Researcher: The target is the epsilon subunit of ATP synthase F1 from Candidatus Harrisonbacteria, or possibly one domain of it. The site spans several strands and neighbouring loops.

The target sequence is MSTLDLKIVTPDGVQFSQEVESATIPTSSGQITVLPKHSPLVSELKQGKLLVRTGNKVDEFDITSGVLEVRRSGAVIILTDSV

The starting minibinder, 94 residues long, is QKKLSKKQRAEFKRLLLPFIDFIVDEIIKNAGNSDALLKPPKSENEYEFVEDLKEVLEENDVDLSDKVELMKEGKITIKEAWKLLKVALKLYIQ

The predicted pose of the binder on its target:
Amino acid sequence: MSTLDLKIVTPDGVQFSQEVESATIPTSSGQITVLPKHSPLVSELKQGKLLVRTGNKVDEFDITSGVLEVRRSGAVIILTDSV
Amino acid sequence: QKKLSKKQRAEFKRLLLPFIDFIVDEIIKNAGNSDALLKPPKSENEYEFVEDLKEVLEENDVDLSDKVELMKEGKITIKEAWKLLKVALKLYIQ
Repeated sequence: MSTLDLKIVTPDGVQFSQEVESATIPTSSGQITVLPKHSPLVSELKQGKLLVRTGNKVDEFDITSGVLEVRRSGAVIILTDSV
Repeated sequence: QKKLSKKQRAEFKRLLLPFIDFIVDEIIKNAGNSDALLKPPKSENEYEFVEDLKEVLEENDVDLSDKVELMKEGKITIKEAWKLLKVALKLYIQ
């Protein structure tokens, strides 16, 4: 089973850090779903719901402005004001 | 507010991405202490970003040059650097 390393980071620290199967992220250019081995990317976040899927579990986070970064390592970083 | 030229956008993007990585890494290393001081720029890329950021802010009449100087001196907090990053991102996107 393929996973990606997702971190949700605020100025107050790492609020979520787990290997997950997918993340669906509201960006200013549209909603995107990031899967394992997604190519590197940086996008501006749009206020909305971040959905995180692991198996049958779906976690939901309310996010605000910020940055989505998919690193060349494959790590996925959500840098936002609060969650 | 002036828009960045195509050349300025390319240069800004080249330096903005490593700065995002630097901020994220500092947040992680400091275990959520956003009042901790950000390490001053030491790499060539970090120096170039700080200079480009100051220039772009001045060209767009954004009065944050004192925060950029504090960053060069290692006197800016992670929380303050995050605010600068958000401003920089907005300038890059427009």

Modeller: All structures and binding effects here are computed, not measured, however plausible they seem. Each design is compared with the parent, the best so far.

Researcher: What does glutamate in place of the binder's Lys13 do?

Modeller: It is predicted to be tolerated, and the parent stays. In helix 1, the lysine has no steady contact and glutamate only grazes the target's Val42, so charge here probably matters little.

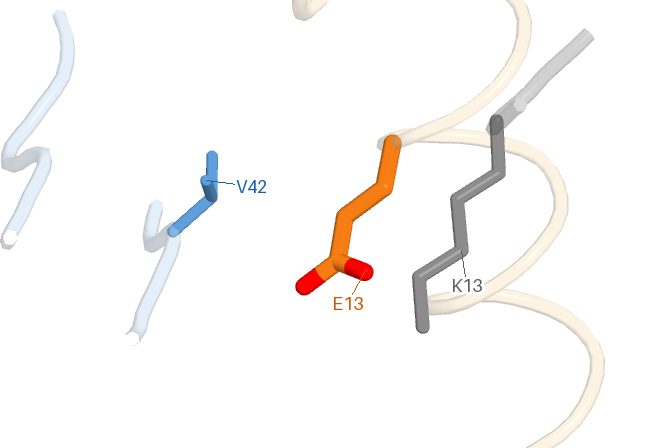
Glutamate in place of Lys13 near Val42, with the old side chain gray, the new orange and target residues blue. Here and below, any dashes link polar atoms that lie close in one sampled model; a bond that most other predictions lack is treated as absent in the text.

Researcher: And alanine in place of both Asp25 and Ile93?

Modeller: The pair is predicted to be advantageous and becomes the parent. Helix 1 loses Asp25's salt bridge to the target's Arg71, and helix 4 loses Ile93's packing against the target's Glu44. Those losses don't explain the gain.

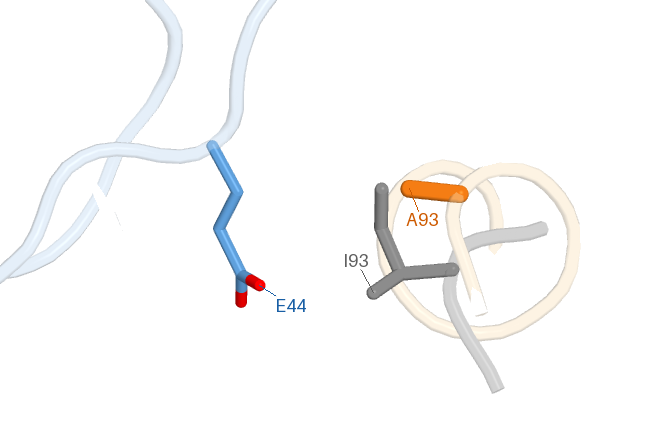
Alanine in place of Ile93, with the target's Glu44.

Researcher: Asparagine in place of Ile20, with tyrosine in place of Leu89?

Modeller: This design is predicted to be damaging and is dropped. In helix 1, position 20 loses its hydrophobic contact with the target's Val67. In helix 4, tyrosine keeps that valine but trades the target's Glu44 for Val42. Either replacement could be responsible.

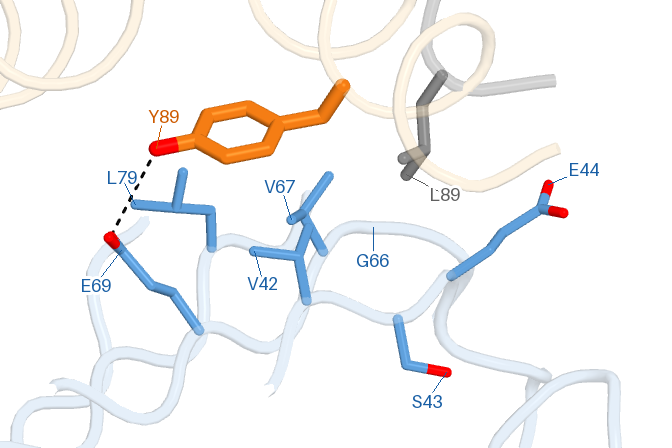
Tyrosine in place of Leu89, with target residues including Val42, Glu44 and Val67.

Researcher: How about asparagine in place of Asp21?

Modeller: That is predicted to be tolerated, without displacing the parent. This helix 1 aspartate forms a salt bridge with the target's Arg71 but sits near its like-charged Glu69. Asparagine hydrogen-bonds to the arginine, so lost attraction and relieved repulsion may cancel.

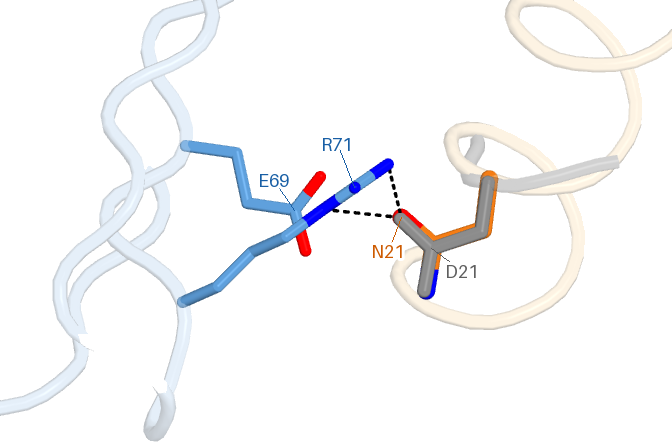
Asparagine in place of Asp21, with the target's Glu69 and Arg71.

Researcher: Histidine in place of Asp21, and asparagine in place of Ile28?

Modeller: Together they are predicted to be damaging, so neither is kept. Histidine rests against the target's Arg71 without the salt bridge, while asparagine, further along helix 1, largely gives up isoleucine's packing on the target's Val14.

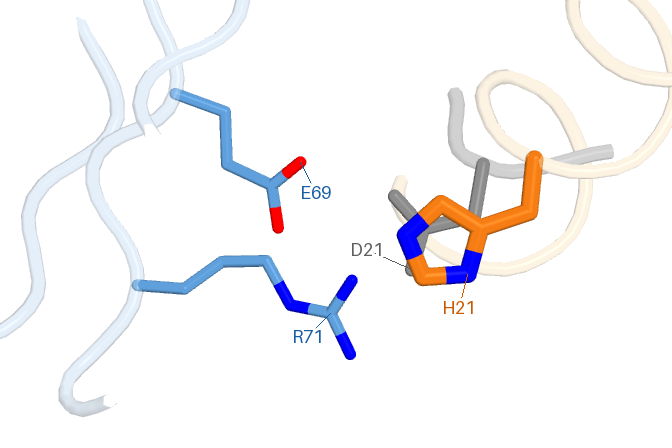
Histidine in place of Asp21, with the target's Glu69 and Arg71.

Researcher: Phenylalanine in place of Lys13, plus tyrosine in place of Leu89?

Modeller: We keep the parent, as this is predicted to be damaging. Both rings reach the target's Val42, and tyrosine adds a hydrogen bond to its Glu44 backbone. However, the binder's Ile27 and Trp82 lose the target's Pro11 and Gly66, respectively. The extra bulk may shift the binder.

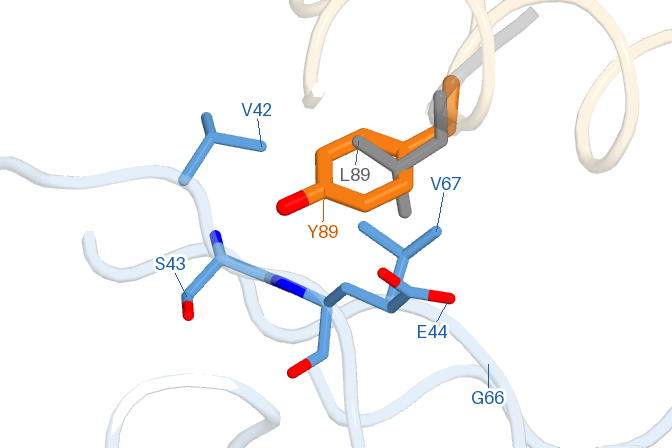
Tyrosine in place of Leu89, with target residues including Val42, Glu44 and Val67.

Researcher: Valine in place of Lys13, with histidine in place of Asp21?

Modeller: The combination is predicted to be tolerated, and the parent stands. Valine makes no steady contact, while histidine hydrogen-bonds to the target's Glu69 and Arg71, perhaps making up for the salt bridge. That casts suspicion on Asn28 in the earlier histidine design.

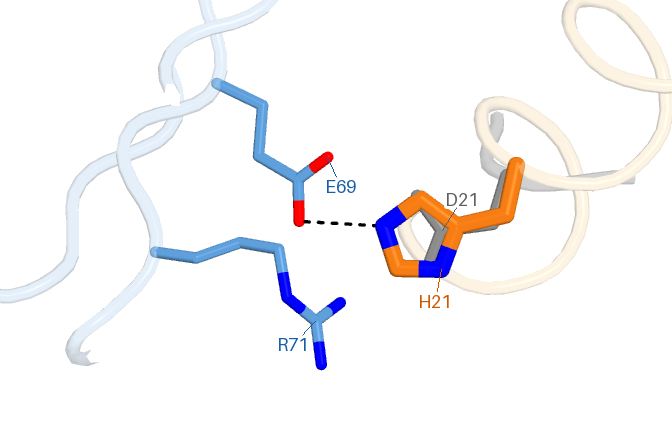
Histidine in place of Asp21, with the target's Glu69 and Arg71.

Researcher: What about threonine in place of Ile27?

Modeller: It is predicted to be damaging and is set aside. From helix 1, isoleucine covers the target's Val9, Thr10, Pro11 and Gly13. The smaller, more polar threonine keeps only Val9 and Pro11, and the binder's Trp82 loses its hydrogen bond to the target's Asp81. This loop seems to need fuller hydrophobic cover.

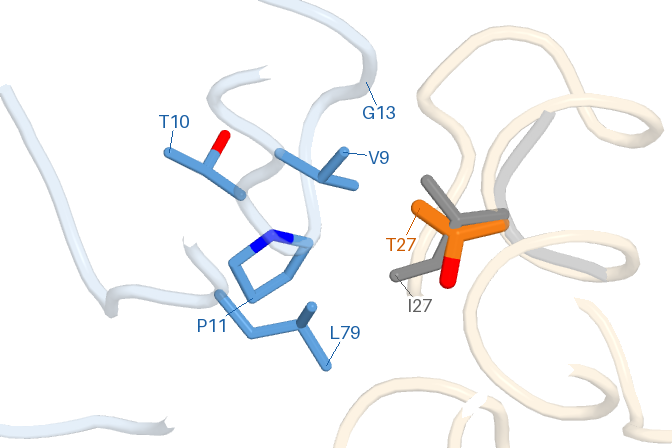
Threonine in place of Ile27, with target residues including Val9, Pro11 and Gly13.

Researcher: And alanine in place of Val24?

Modeller: The trim is predicted to be damaging, so valine stays in helix 1. It lightly touches the target's Val9, Arg71, Ile77 and Leu79, whereas alanine only brushes Leu79, possibly leaving a gap. The binder's Lys90 also loses its salt bridge to the target's Glu44.

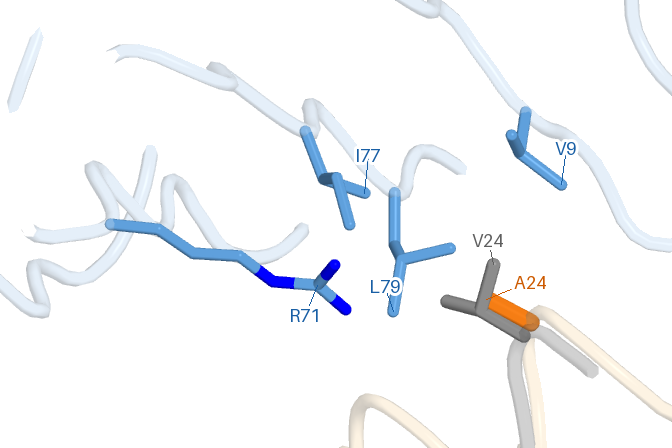
Alanine in place of Val24, with the target's Val9, Arg71, Ile77 and Leu79.

Researcher: Serine in place of both Asp21 and Lys86?

Modeller: This is predicted to be severely damaging and is discarded. Asp21 and, in helix 4, Lys86 lose their salt bridges to the target's Arg71 and Asp81, and the short serines offer almost nothing back. The binder's Lys90 bridge goes too, so the losses may compound.

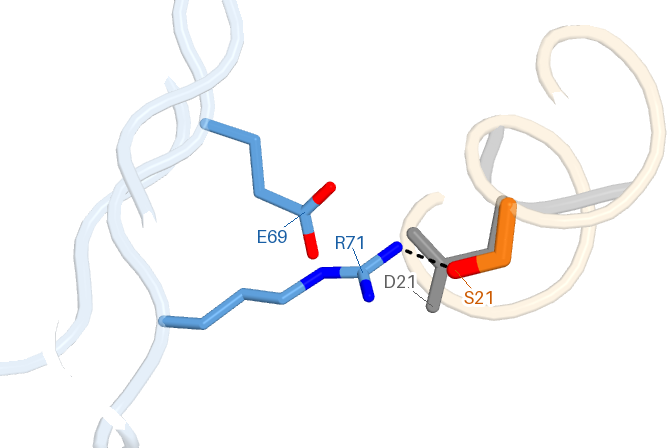
Serine in place of Asp21, with the target's Glu69 and Arg71.

Researcher: Isoleucine in place of Leu15, and asparagine in place of Leu89?

Modeller: The two are predicted to be tolerated, leaving the parent unchanged. Position 15, in helix 1, has no steady contact either way. Asparagine keeps the target's Val67 and swaps packing on its Glu44 for a hydrogen bond to its Ser43 backbone, apparently an even trade.

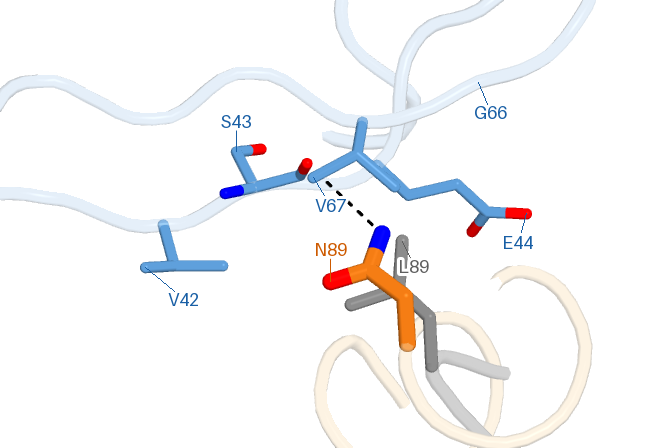
Asparagine in place of Leu89, with target residues including Ser43, Glu44 and Val67.

Researcher: Asparagine in place of Ile20, with tryptophan in place of Leu89?

Modeller: That pairing is predicted to be damaging and isn't adopted. Asparagine exchanges packing on the target's Val67 for a hydrogen bond to its Glu69. Tryptophan trades the target's Glu44 for Val42, and the binder's Lys90 bridge disappears. Large rings at 89 may fit poorly, though none appears alone.

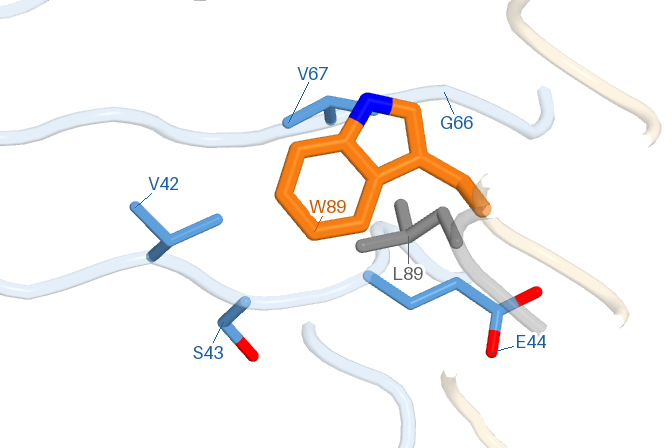
Tryptophan in place of Leu89, with target residues including Val42, Glu44 and Val67.

Researcher: Tyrosine in place of Phe12, and tryptophan in place of Asn33?

Modeller: They are predicted to be severely damaging, and the parent remains. Phe12, in helix 1, has no steady contact, and the loop residue Asn33 just skims the target's Pro11. With the replacements, the binder has no reliable placement, so contacts can't tell us why.

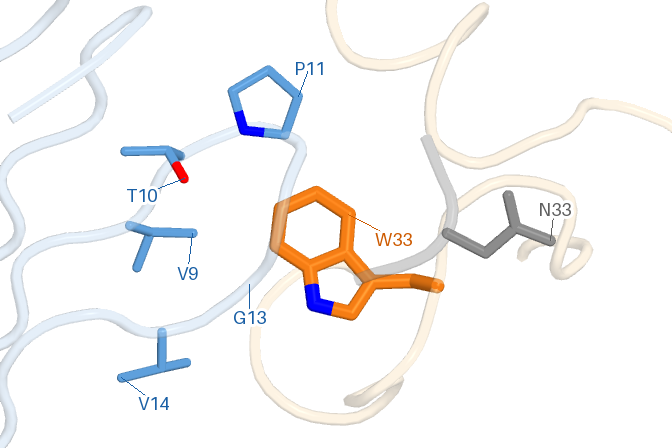
Tryptophan in place of Asn33, with target residues including Pro11 and Gly13.

Researcher: What does valine in place of Leu17 do?

Modeller: It is predicted to be advantageous, giving a new parent. This helix 1 leucine presses on the target's Val42 and Glu69, while valine only grazes them. A shorter side chain may relieve crowding, although the contacts don't establish that.

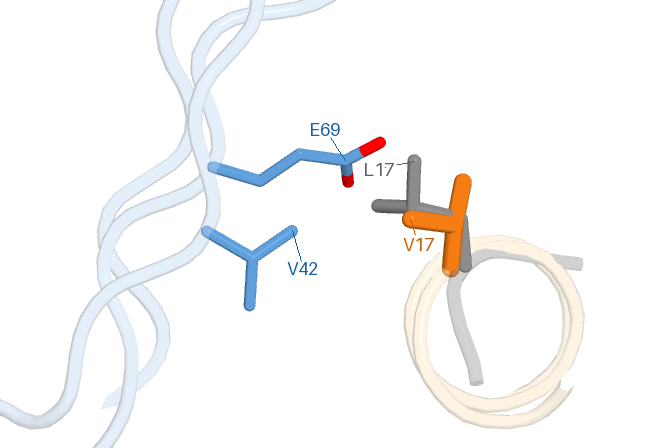
Valine in place of Leu17, with the target's Val42 and Glu69.

Researcher: Methionine in place of Lys86, with valine in place of Leu89?

Modeller: Both carry forward, since the pair is predicted to be advantageous. Methionine gives up the salt bridge to the target's Asp81 and lies against its Gly66, while valine retains the target's Glu44 and Val67. The binder's Ile20 and Val24 gain packing on the target's Leu79, though some loop contacts go. The helices may seat better, but neither replacement can take sole credit.

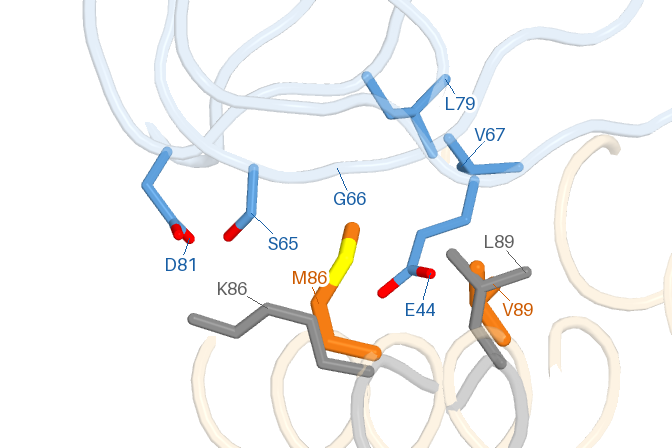
Methionine in place of Lys86 and valine in place of Leu89, with target residues including Glu44, Gly66, Val67 and Asp81.

Researcher: Lysine in place of Arg9, and glutamate in place of Ile28?

Modeller: These are predicted to be tolerated and aren't carried forward. Position 9, in helix 1, makes no steady contact before or after. Glutamate preserves packing on the target's Val14 and adds a salt bridge to its Lys7, which may offset the reduced hydrophobicity.

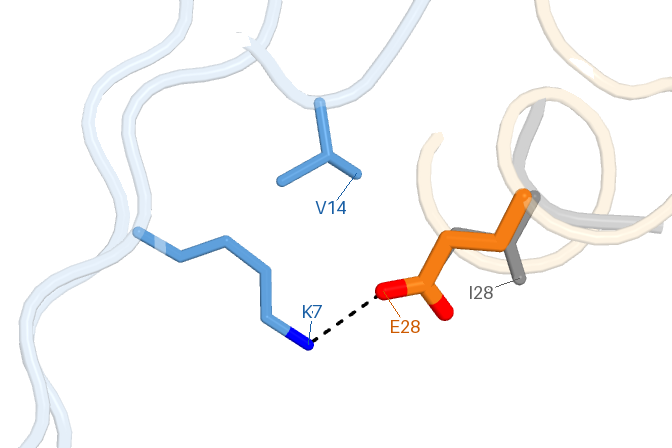
Glutamate in place of Ile28, with the target's Lys7 and Val14.

Researcher: Which design is best overall?

Modeller: The one with Val17, Ala25, Met86, Val89 and Ala93, predicted to be far better than the start, with a confidently modelled interface.

Its sequence is QKKLSKKQRAEFKRLLVPFIDFIVAEIIKNAGNSDALLKPPKSENEYEFVEDLKEVLEENDVDLSDKVELMKEGKITIKEAWKLLMVAVKLYAQ

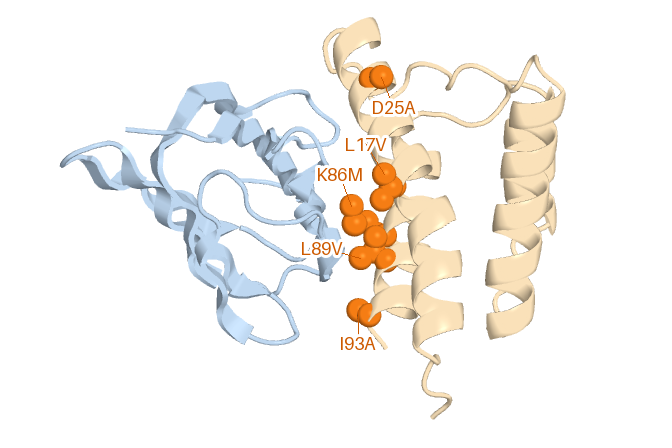
The final complex, with the target pale blue, the binder pale orange and side chains that differ from the start as orange spheres.

Researcher: So what does this target want from a binder?

Modeller: The predictions favor hydrophobic cover from helices 1 and 4. The binder's Ile20, Val24 and Ile27 lie across the target's Val67, Leu79 and Val9, while its Ile28 meets the target's Val14. The binder's Trp82, never varied, covers the target's Pro11 and Leu79 and hydrogen-bonds to its Asp81.

Compact side chains suit binder positions 17 and 89, the latter alongside methionine at 86, and alanines at 25 and 93 are favored together. Position 21 seems to need a salt bridge or hydrogen bond to the target's Arg71, and the binder's Lys90 pairs with the target's Glu44.

The predictions argue against shrinking Val24 or Ile27. Less certainly, because each comes with another replacement, they disfavor asparagine at 20 or 28, large rings at 89, serines at 21 and 86, and tyrosine at 12 with tryptophan at 33.